Q: The target is a cytochrome c domain-containing protein from Vibrionales, possibly a single domain of it: MKTMNHLHVLAFLGLVASMMTFNASAASEIDARHFANGKAKYTQLCRVCHGDKGHGDGPTSASLPHKPANIANKLNGFFASPSSLADDILEGNVEQGMPTWKGTITKQDALDILWYVDSIQ

The starting nanobody, numbered sequentially like the target, is: QVQLVESGGGLVQAGGSLRLSCAASGFTVRYYDMGWYRQAPGKQRELVAAIVGFSSTNYADFVEGRFTISRGNAKNTVYLQMNSLSVEDTAVYYCATVGNPENGKPKTYWGQGTQVTVSS

The predicted pose of the binder on its target:
Amino acid sequence: MKTMNHLHVLAFLGLVASMMTFNASAASEIDARHFANGKAKYTQLCRVCHGDKGHGDGPTSASLPHKPANIANKLNGFFASPSSLADDILEGNVEQGMPTWKGTITKQDALDILWYVDSIQ
Amino acid sequence: QVQLVESGGGLVQAGGSLRLSCAASGFTVRYYDMGWYRQAPGKQRELVAAIVGFSSTNYADFVEGRFTISRGNAKNTVYLQMNSLSVEDTAVYYCATVGNPENGKPKTYWGQGTQVTVSS
Repeated sequence: MKTMNHLHVLAFLGLVASMMTFNASAASEIDARHFANGKAKYTQLCRVCHGDKGHGDGPTSASLPHKPANIANKLNGFFASPSSLADDILEGNVEQGMPTWKGTITKQDALDILWYVDSIQ
Repeated sequence: QVQLVESGGGLVQAGGSLRLSCAASGFTVRYYDMGWYRQAPGKQRELVAAIVGFSSTNYADFVEGRFTISRGNAKNTVYLQMNSLSVEDTAVYYCATVGNPENGKPKTYWGQGTQVTVSS
């Protein structure tokens, strides 16, 4: 049961929910950690080139040899899974202005970045 | 080692429902494009449904809104809910990763299949 005062108390009662209330607190804590990590890593490392929403329109994008990828579009295509896009992030493409991230971030960090970008569309 | 194991097939009357399950091991289904395919005797294997990215779904035209693909990420399982089944849905159903090359890695893993038989 969620804790609330009058308006607080109404949110508190939401825990009474139906048989579809999975082990939501554990799952949501894990998702929250992945979101927070992805947001932090994206903001620190990716946003300057890929933009606030991951569309490849960050403030330095015009000075690169090629426009940075629209990450959201790549996530919705048949051509790349989240796992393969995470590998692409780690490999980078230095000739096109995308650094190699292998050794700086983990594959899970790259997956969390992708999760964050997907979640803010 | 990657493994996909389908279950939930069987014999069902036309108009009935089945839910197929695909339990995965050796990888996390949340991060892979996953699909259900089917193959009737003498026919080519064809895509039925796919889930790509984190949540995008695609269905073959013949599904006509009757089937739903989903991931159970906590159970590392992909599901196909099949409703309003007809005799034309009789086939072996396969779970697979939806194949694109991933830096030279194997692009498609298949389960062994589960038989669905729809009687009139």

How does it sit?

A: All structures and binding effects here are computed, not measured. In CDR1, Arg30, Tyr31 and Tyr32 meet target residues including Ser83, Leu111 and Trp115. In CDR2, Phe54 rests against the target's Leu75, Pro82, Leu114, Trp115 and Asp118, while its neighbours cover target Phe78. CDR3 reaches target Phe79.

Q: What happens with arginine in place of Tyr31, asparagine in place of Tyr32 and phenylalanine in place of Asn100?

A: Computed binding goes down sharply. The tyrosines hydrogen-bond to target Ser83, and Asn100 to target Phe79's backbone. The mutant cannot be placed reliably, so its contacts are unknown.

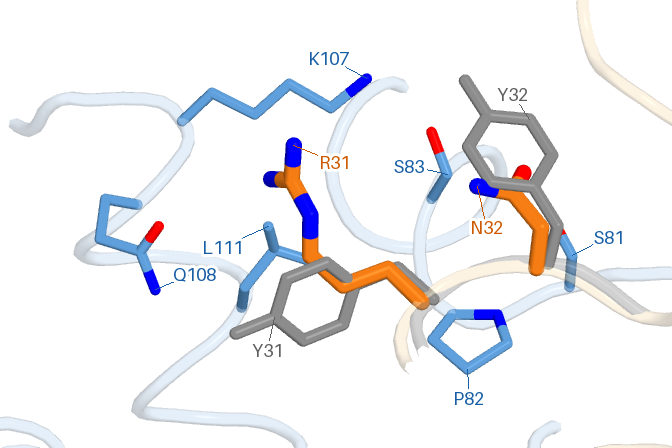
Arginine in place of Tyr31 and asparagine in place of Tyr32, overlaid on the earlier pose (old gray, new orange), near target Ser83 and Leu111 (blue). Here and below, any dashes link polar atoms that lie close in one sampled model; only those that persist from model to model count as bonds in the text.

Q: And histidine in place of Tyr32, with arginine in place of Lys105?

A: The pair is predicted to be tolerated, with binding about unchanged, and is not kept. His32 only grazes target Ser83, suggesting that the tyrosine's hydrogen bond is dispensable. Position 105 contributes little contact either way.

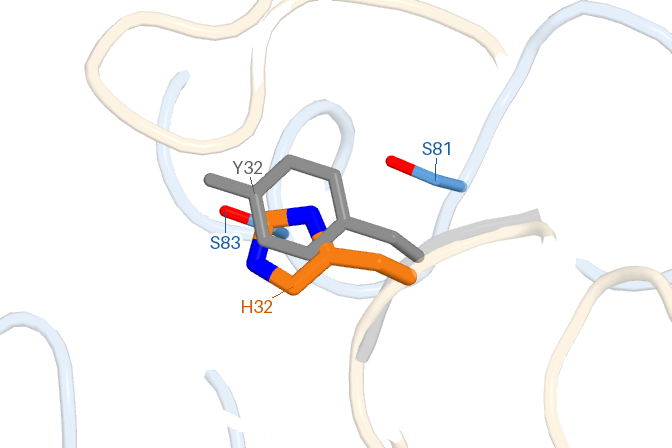
Histidine in place of Tyr32, beside target Ser81 and Ser83.

Q: Glutamate in place of Arg30, isoleucine in place of Val52 and serine in place of Gly104?

A: This mutant underperforms in silico, and its placement is uncertain. Arg30 forms a salt bridge with target Asp31, which glutamate might repel.

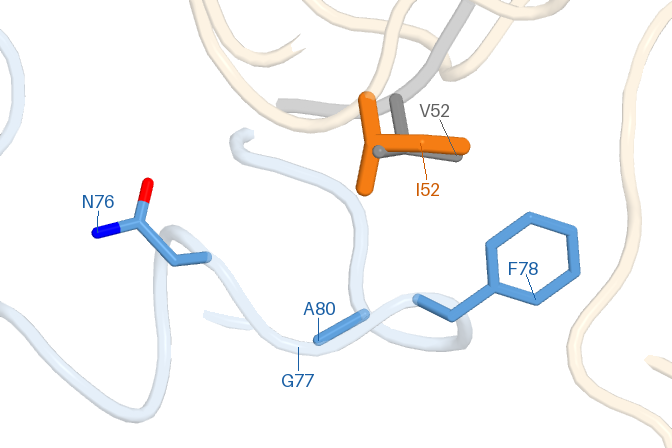
Isoleucine in place of Val52, near target Asn76 and Phe78.

Q: What about asparagine in place of Asp33, with isoleucine in place of Val52?

A: It is predicted to bind much more tightly and becomes the working design. Like the aspartate, Asn33 touches target Ser81, but it adds hydrogen bonds to the backbone of target Gly77 and Phe78, plausibly because an amide can donate them. The larger Ile52 keeps target Phe78 and reaches Asn76, although binder Ala50 and Asn58 leave that ring. Either substitution could drive the gain.

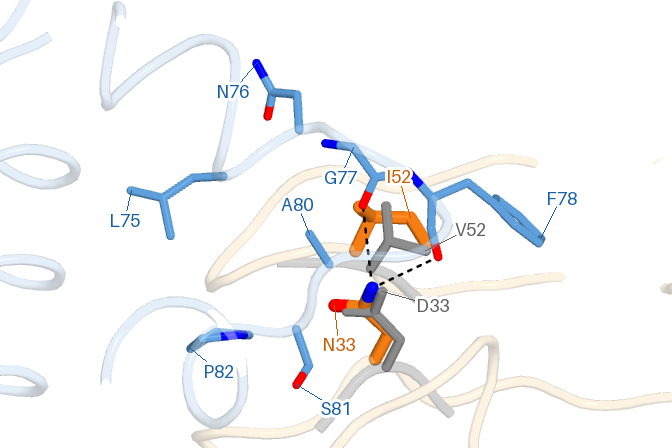
Asparagine in place of Asp33 and isoleucine in place of Val52, along target Asn76, Gly77 and Phe78.

Q: Tryptophan in place of Arg30 and valine in place of Tyr31?

A: Against the new working design, computed binding falls steeply. Trp30 trades the salt bridge for contact with target Trp115. Val31 keeps the backbone hydrogen bond to target Ser83 but loses target Gln108 and Pro82, probably for lack of reach.

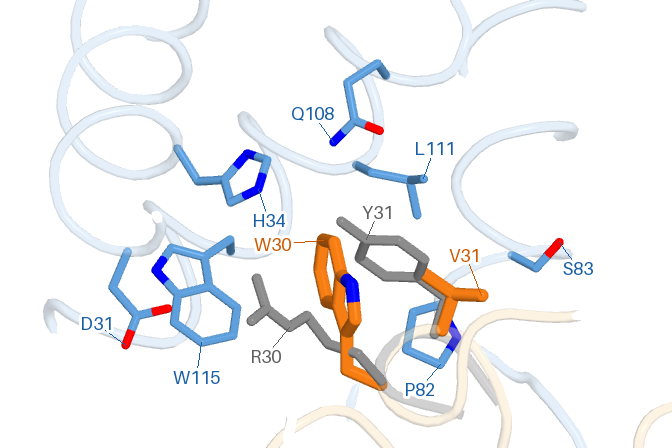
Tryptophan in place of Arg30 and valine in place of Tyr31, near target Trp115 and Gln108.

Q: Glutamate in place of Gly53 and arginine in place of Phe54?

A: These are predicted to be very damaging. No dependable pose emerges, but the largely hydrophobic target patch around binder Phe54 probably accommodates charges poorly.

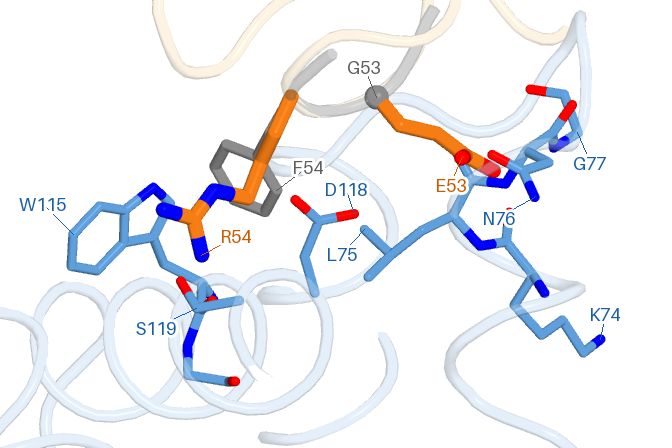
Glutamate in place of Gly53 and arginine in place of Phe54, overlaid on the earlier pose near target Leu75 and Trp115.

Q: How about tyrosine in place of Arg30, leucine in place of Tyr32 and leucine in place of Pro101?

A: The mutant underperforms badly in silico. Tyr30 meets target Trp115 without the salt bridge, Leu32 loses the hydrogen bond to target Ser83, and Leu101 makes scant contact. A new hydrogen bond from binder Ser55 to target Asp118 apparently cannot compensate.

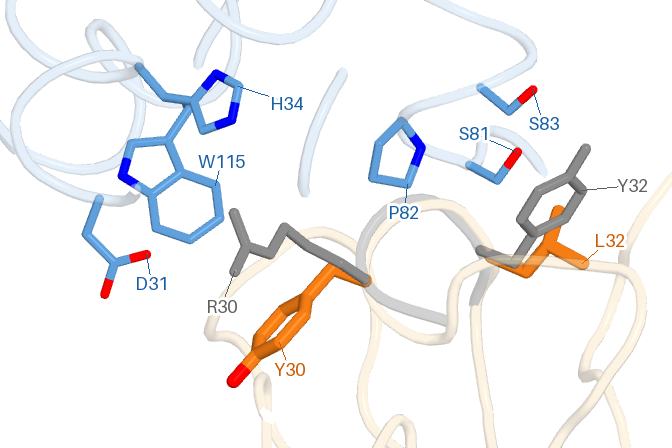
Tyrosine in place of Arg30 and leucine in place of Tyr32, near target Trp115 and Ser83.

Q: Leucine in place of Tyr31 and histidine in place of Tyr32?

A: Predicted binding is far weaker, with no trustworthy pose. Since His32 is tolerated in an earlier mutant, suspicion falls on losing Tyr31 and its hydrogen bond to target Gln108.

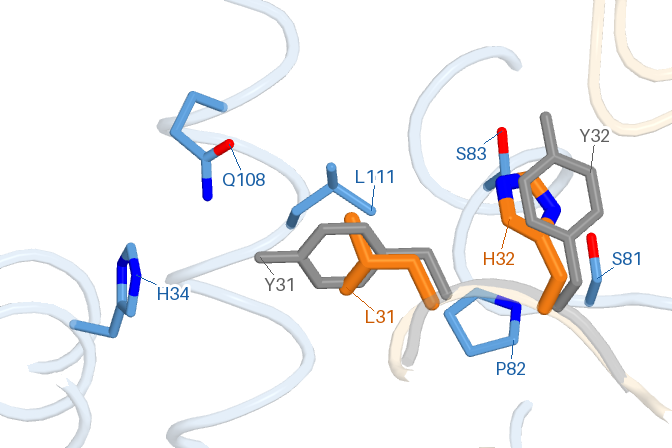
Leucine in place of Tyr31 and histidine in place of Tyr32, overlaid on the earlier pose near target Ser83 and Gln108.

Q: Glutamate in place of Tyr31, with threonine in place of Val98?

A: Computed binding goes down. Glu31 retains target Ser83 and Leu111 but loses Pro82 and Gln108, and binder Arg30's salt bridge disappears. Thr98 touches target Phe78 as valine does.

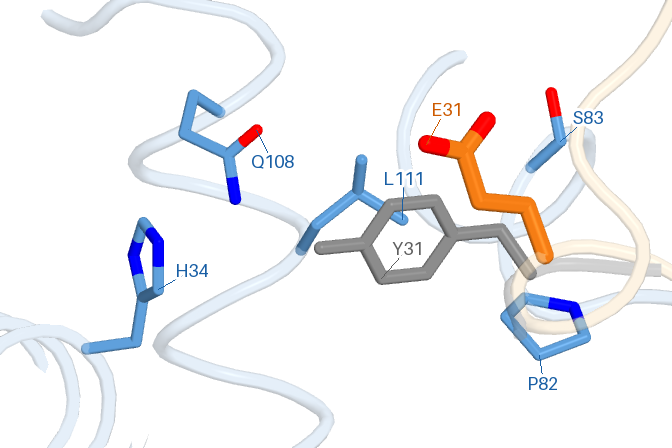
Glutamate in place of Tyr31, near target Ser83, Gln108 and Leu111.

Q: Phenylalanine in place of Arg30, lysine in place of Ser56 and lysine in place of Pro101?

A: This mutant outperforms the working design in silico and replaces it. Phe30 exchanges the salt bridge for packing against target Trp115, Lys56 touches target Asn76 without serine's hydrogen bond, and Lys101 brushes target Phe79. Aromatic packing may help, though it also appears in two losing mutants, whose other substitutions may outweigh it.

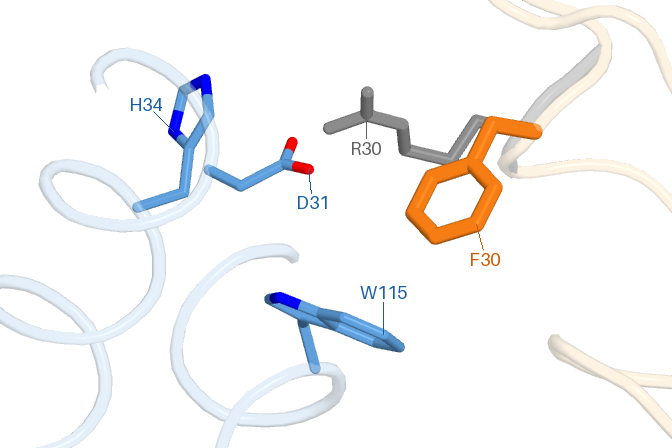
Phenylalanine in place of Arg30, near target Asp31, His34 and Trp115.

Q: Threonine in place of Ile52 and methionine in place of Phe54?

A: Together they are predicted to be severely damaging. The new contacts are unresolved, but a smaller, polar residue by target Phe78 and a flexible chain by target Trp115 could both weaken packing.

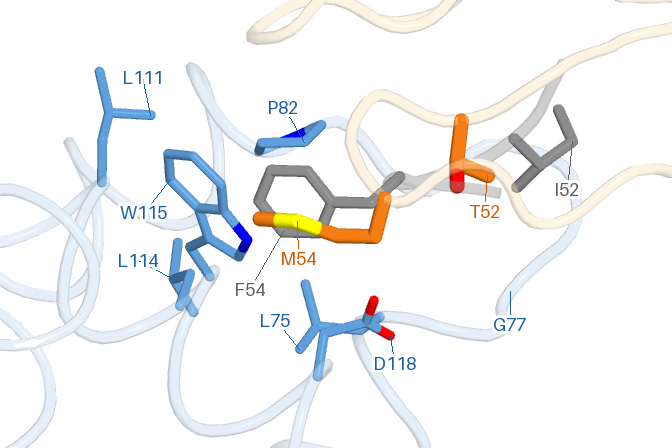
Threonine in place of Ile52 and methionine in place of Phe54, near target Gly77, Leu75 and Trp115.

Q: Arginine in place of Phe30 and leucine in place of Phe54?

A: Computed binding drops greatly, leaving no credible pose. Arg30 serves in earlier working designs, so leucine is the likelier cause; hydrophobicity alone may not satisfy that patch.

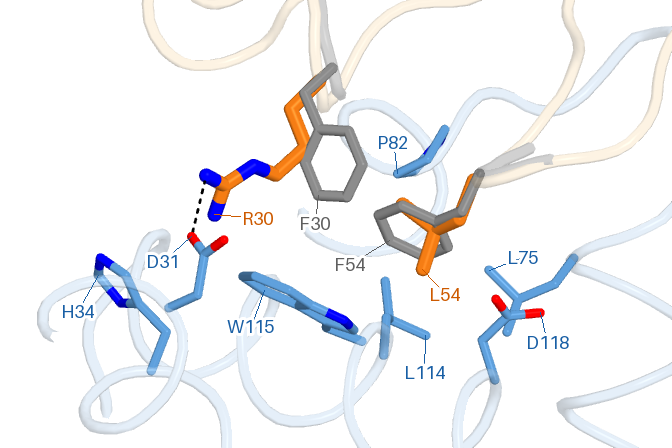
Arginine in place of Phe30 and leucine in place of Phe54, around target Trp115.

Q: Serine in place of Tyr32 and arginine in place of Phe54?

A: This mutant is predicted to bind much more weakly. Ser32 has no lasting contact, and Arg54 lies against target Trp115 and Ser119, away from the leucines. The binder shifts, gaining some contacts but losing others, including Tyr31's backbone bond to target Ser83.

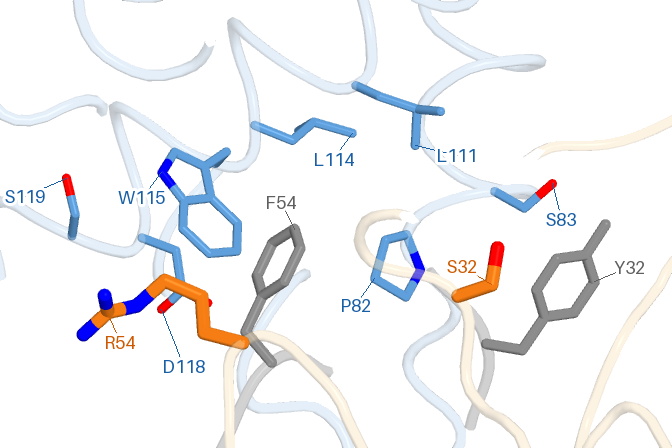
Serine in place of Tyr32 and arginine in place of Phe54, near target Ser83, Trp115 and Ser119.

Q: And arginine in place of Phe54 with serine in place of Lys56?

A: It underperforms heavily in silico, and its pose is unclear. Ser56 merely restores the starting residue beside target Asn76, which again points to the loss of Phe54.

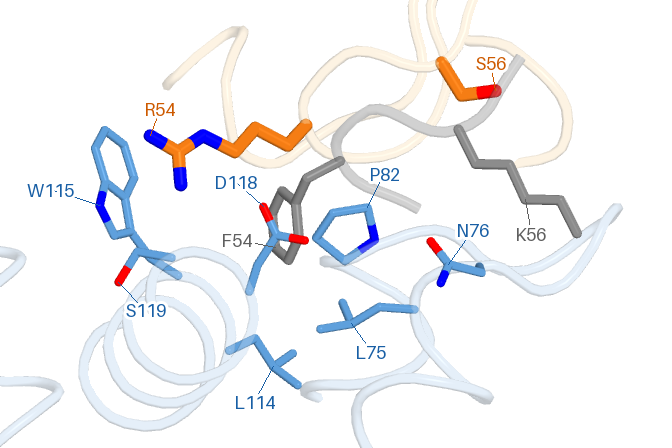
Arginine in place of Phe54 and serine in place of Lys56, near target Trp115 and Asn76.

Q: Proline in place of Val98 and isoleucine in place of Pro106?

A: The pair is predicted to be advantageous and joins the working design. Pro98 keeps target Phe78 and adds Phe79, which Ile106 also reaches from a previously idle position. Covering that ring with nonpolar side chains may explain the gain, as may a new salt bridge from binder Lys101 to target Asp88 and a backbone hydrogen bond from binder Asn33 to target Ser81.

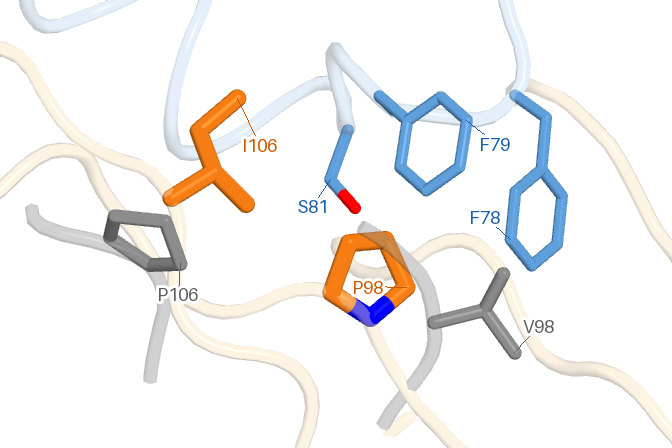
Proline in place of Val98 and isoleucine in place of Pro106, beside target Phe78 and Phe79.

Q: Phenylalanine in place of Tyr31 and valine in place of Gly53?

A: Much weaker binding is predicted, without a reliable pose. Phenylalanine lacks the hydroxyl for bonding to target Gln108, and valine may crowd target Leu75 and Pro82. The effects cannot be separated.

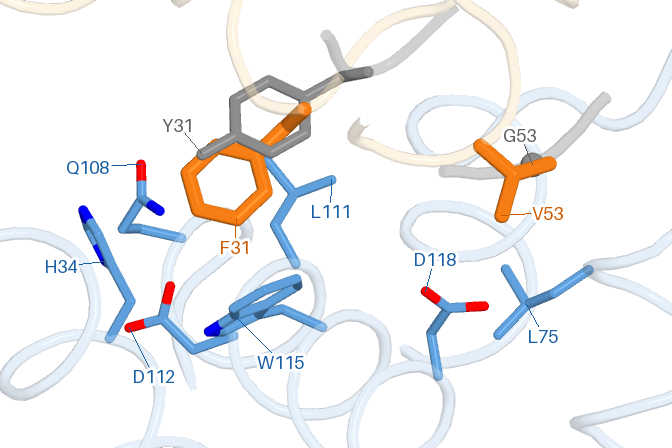
Phenylalanine in place of Tyr31 and valine in place of Gly53, near target Gln108 and Leu75.

Q: Isoleucine in place of Ala50, alanine in place of Ser55 and glutamate in place of Thr108?

A: Computed binding goes far down. Ile50 still touches target Phe78, but binder Pro98 loses that ring and Asn33 loses two hydrogen bonds, suggesting that extra bulk disturbs the fit. Positions 55 and 108 give up only faint contacts.

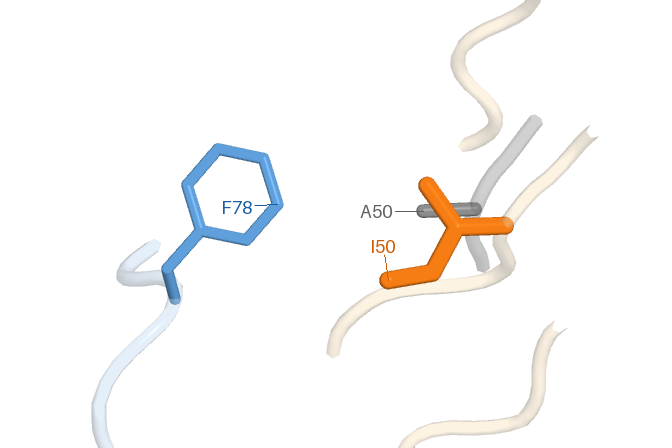
Isoleucine in place of Ala50, beside target Phe78.

Q: Which design comes out best?

A: The working design carrying Phe30, Asn33, Ile52, Lys56, Pro98, Lys101 and Ile106. It has a confidently modelled interface and is predicted to bind much more tightly than the start: QVQLVESGGGLVQAGGSLRLSCAASGFTVFYYNMGWYRQAPGKQRELVAAIIGFSKTNYADFVEGRFTISRGNAKNTVYLQMNSLSVEDTAVYYCATPGNKENGKIKTYWGQGTQVTVSS

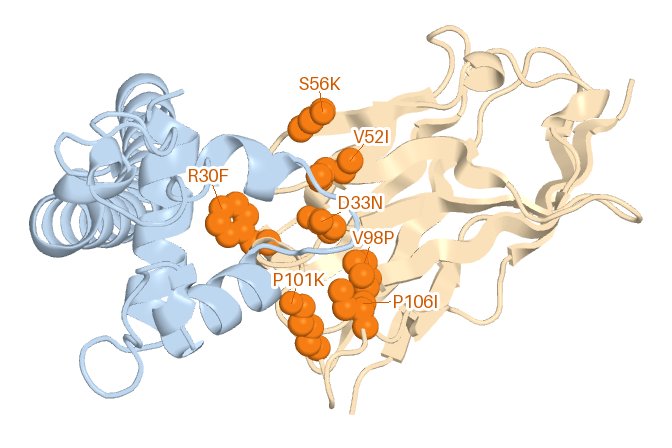
The final complex, with the target pale blue, the binder pale orange and side chains that differ from the start as orange spheres.

Q: What does this target want from a binder?

A: The predictions favor two aromatic anchors: Phe54 on the target's hydrophobic patch around Leu75 and Trp115, and Tyr31 against target Leu111 and Gln108. At the target's Gly77 to Phe79 loop, they favor a neutral hydrogen-bonding side chain at binder position 33, with nonpolar packing from positions 52, 98 and 106. Binder Phe30 and Lys101 appear to suit target Trp115 and Asp88, respectively.

They argue against replacing either anchor and, more tentatively, against enlarging binder Ala50 or Gly53. Because every mutant combines substitutions, each single-residue preference remains an inference.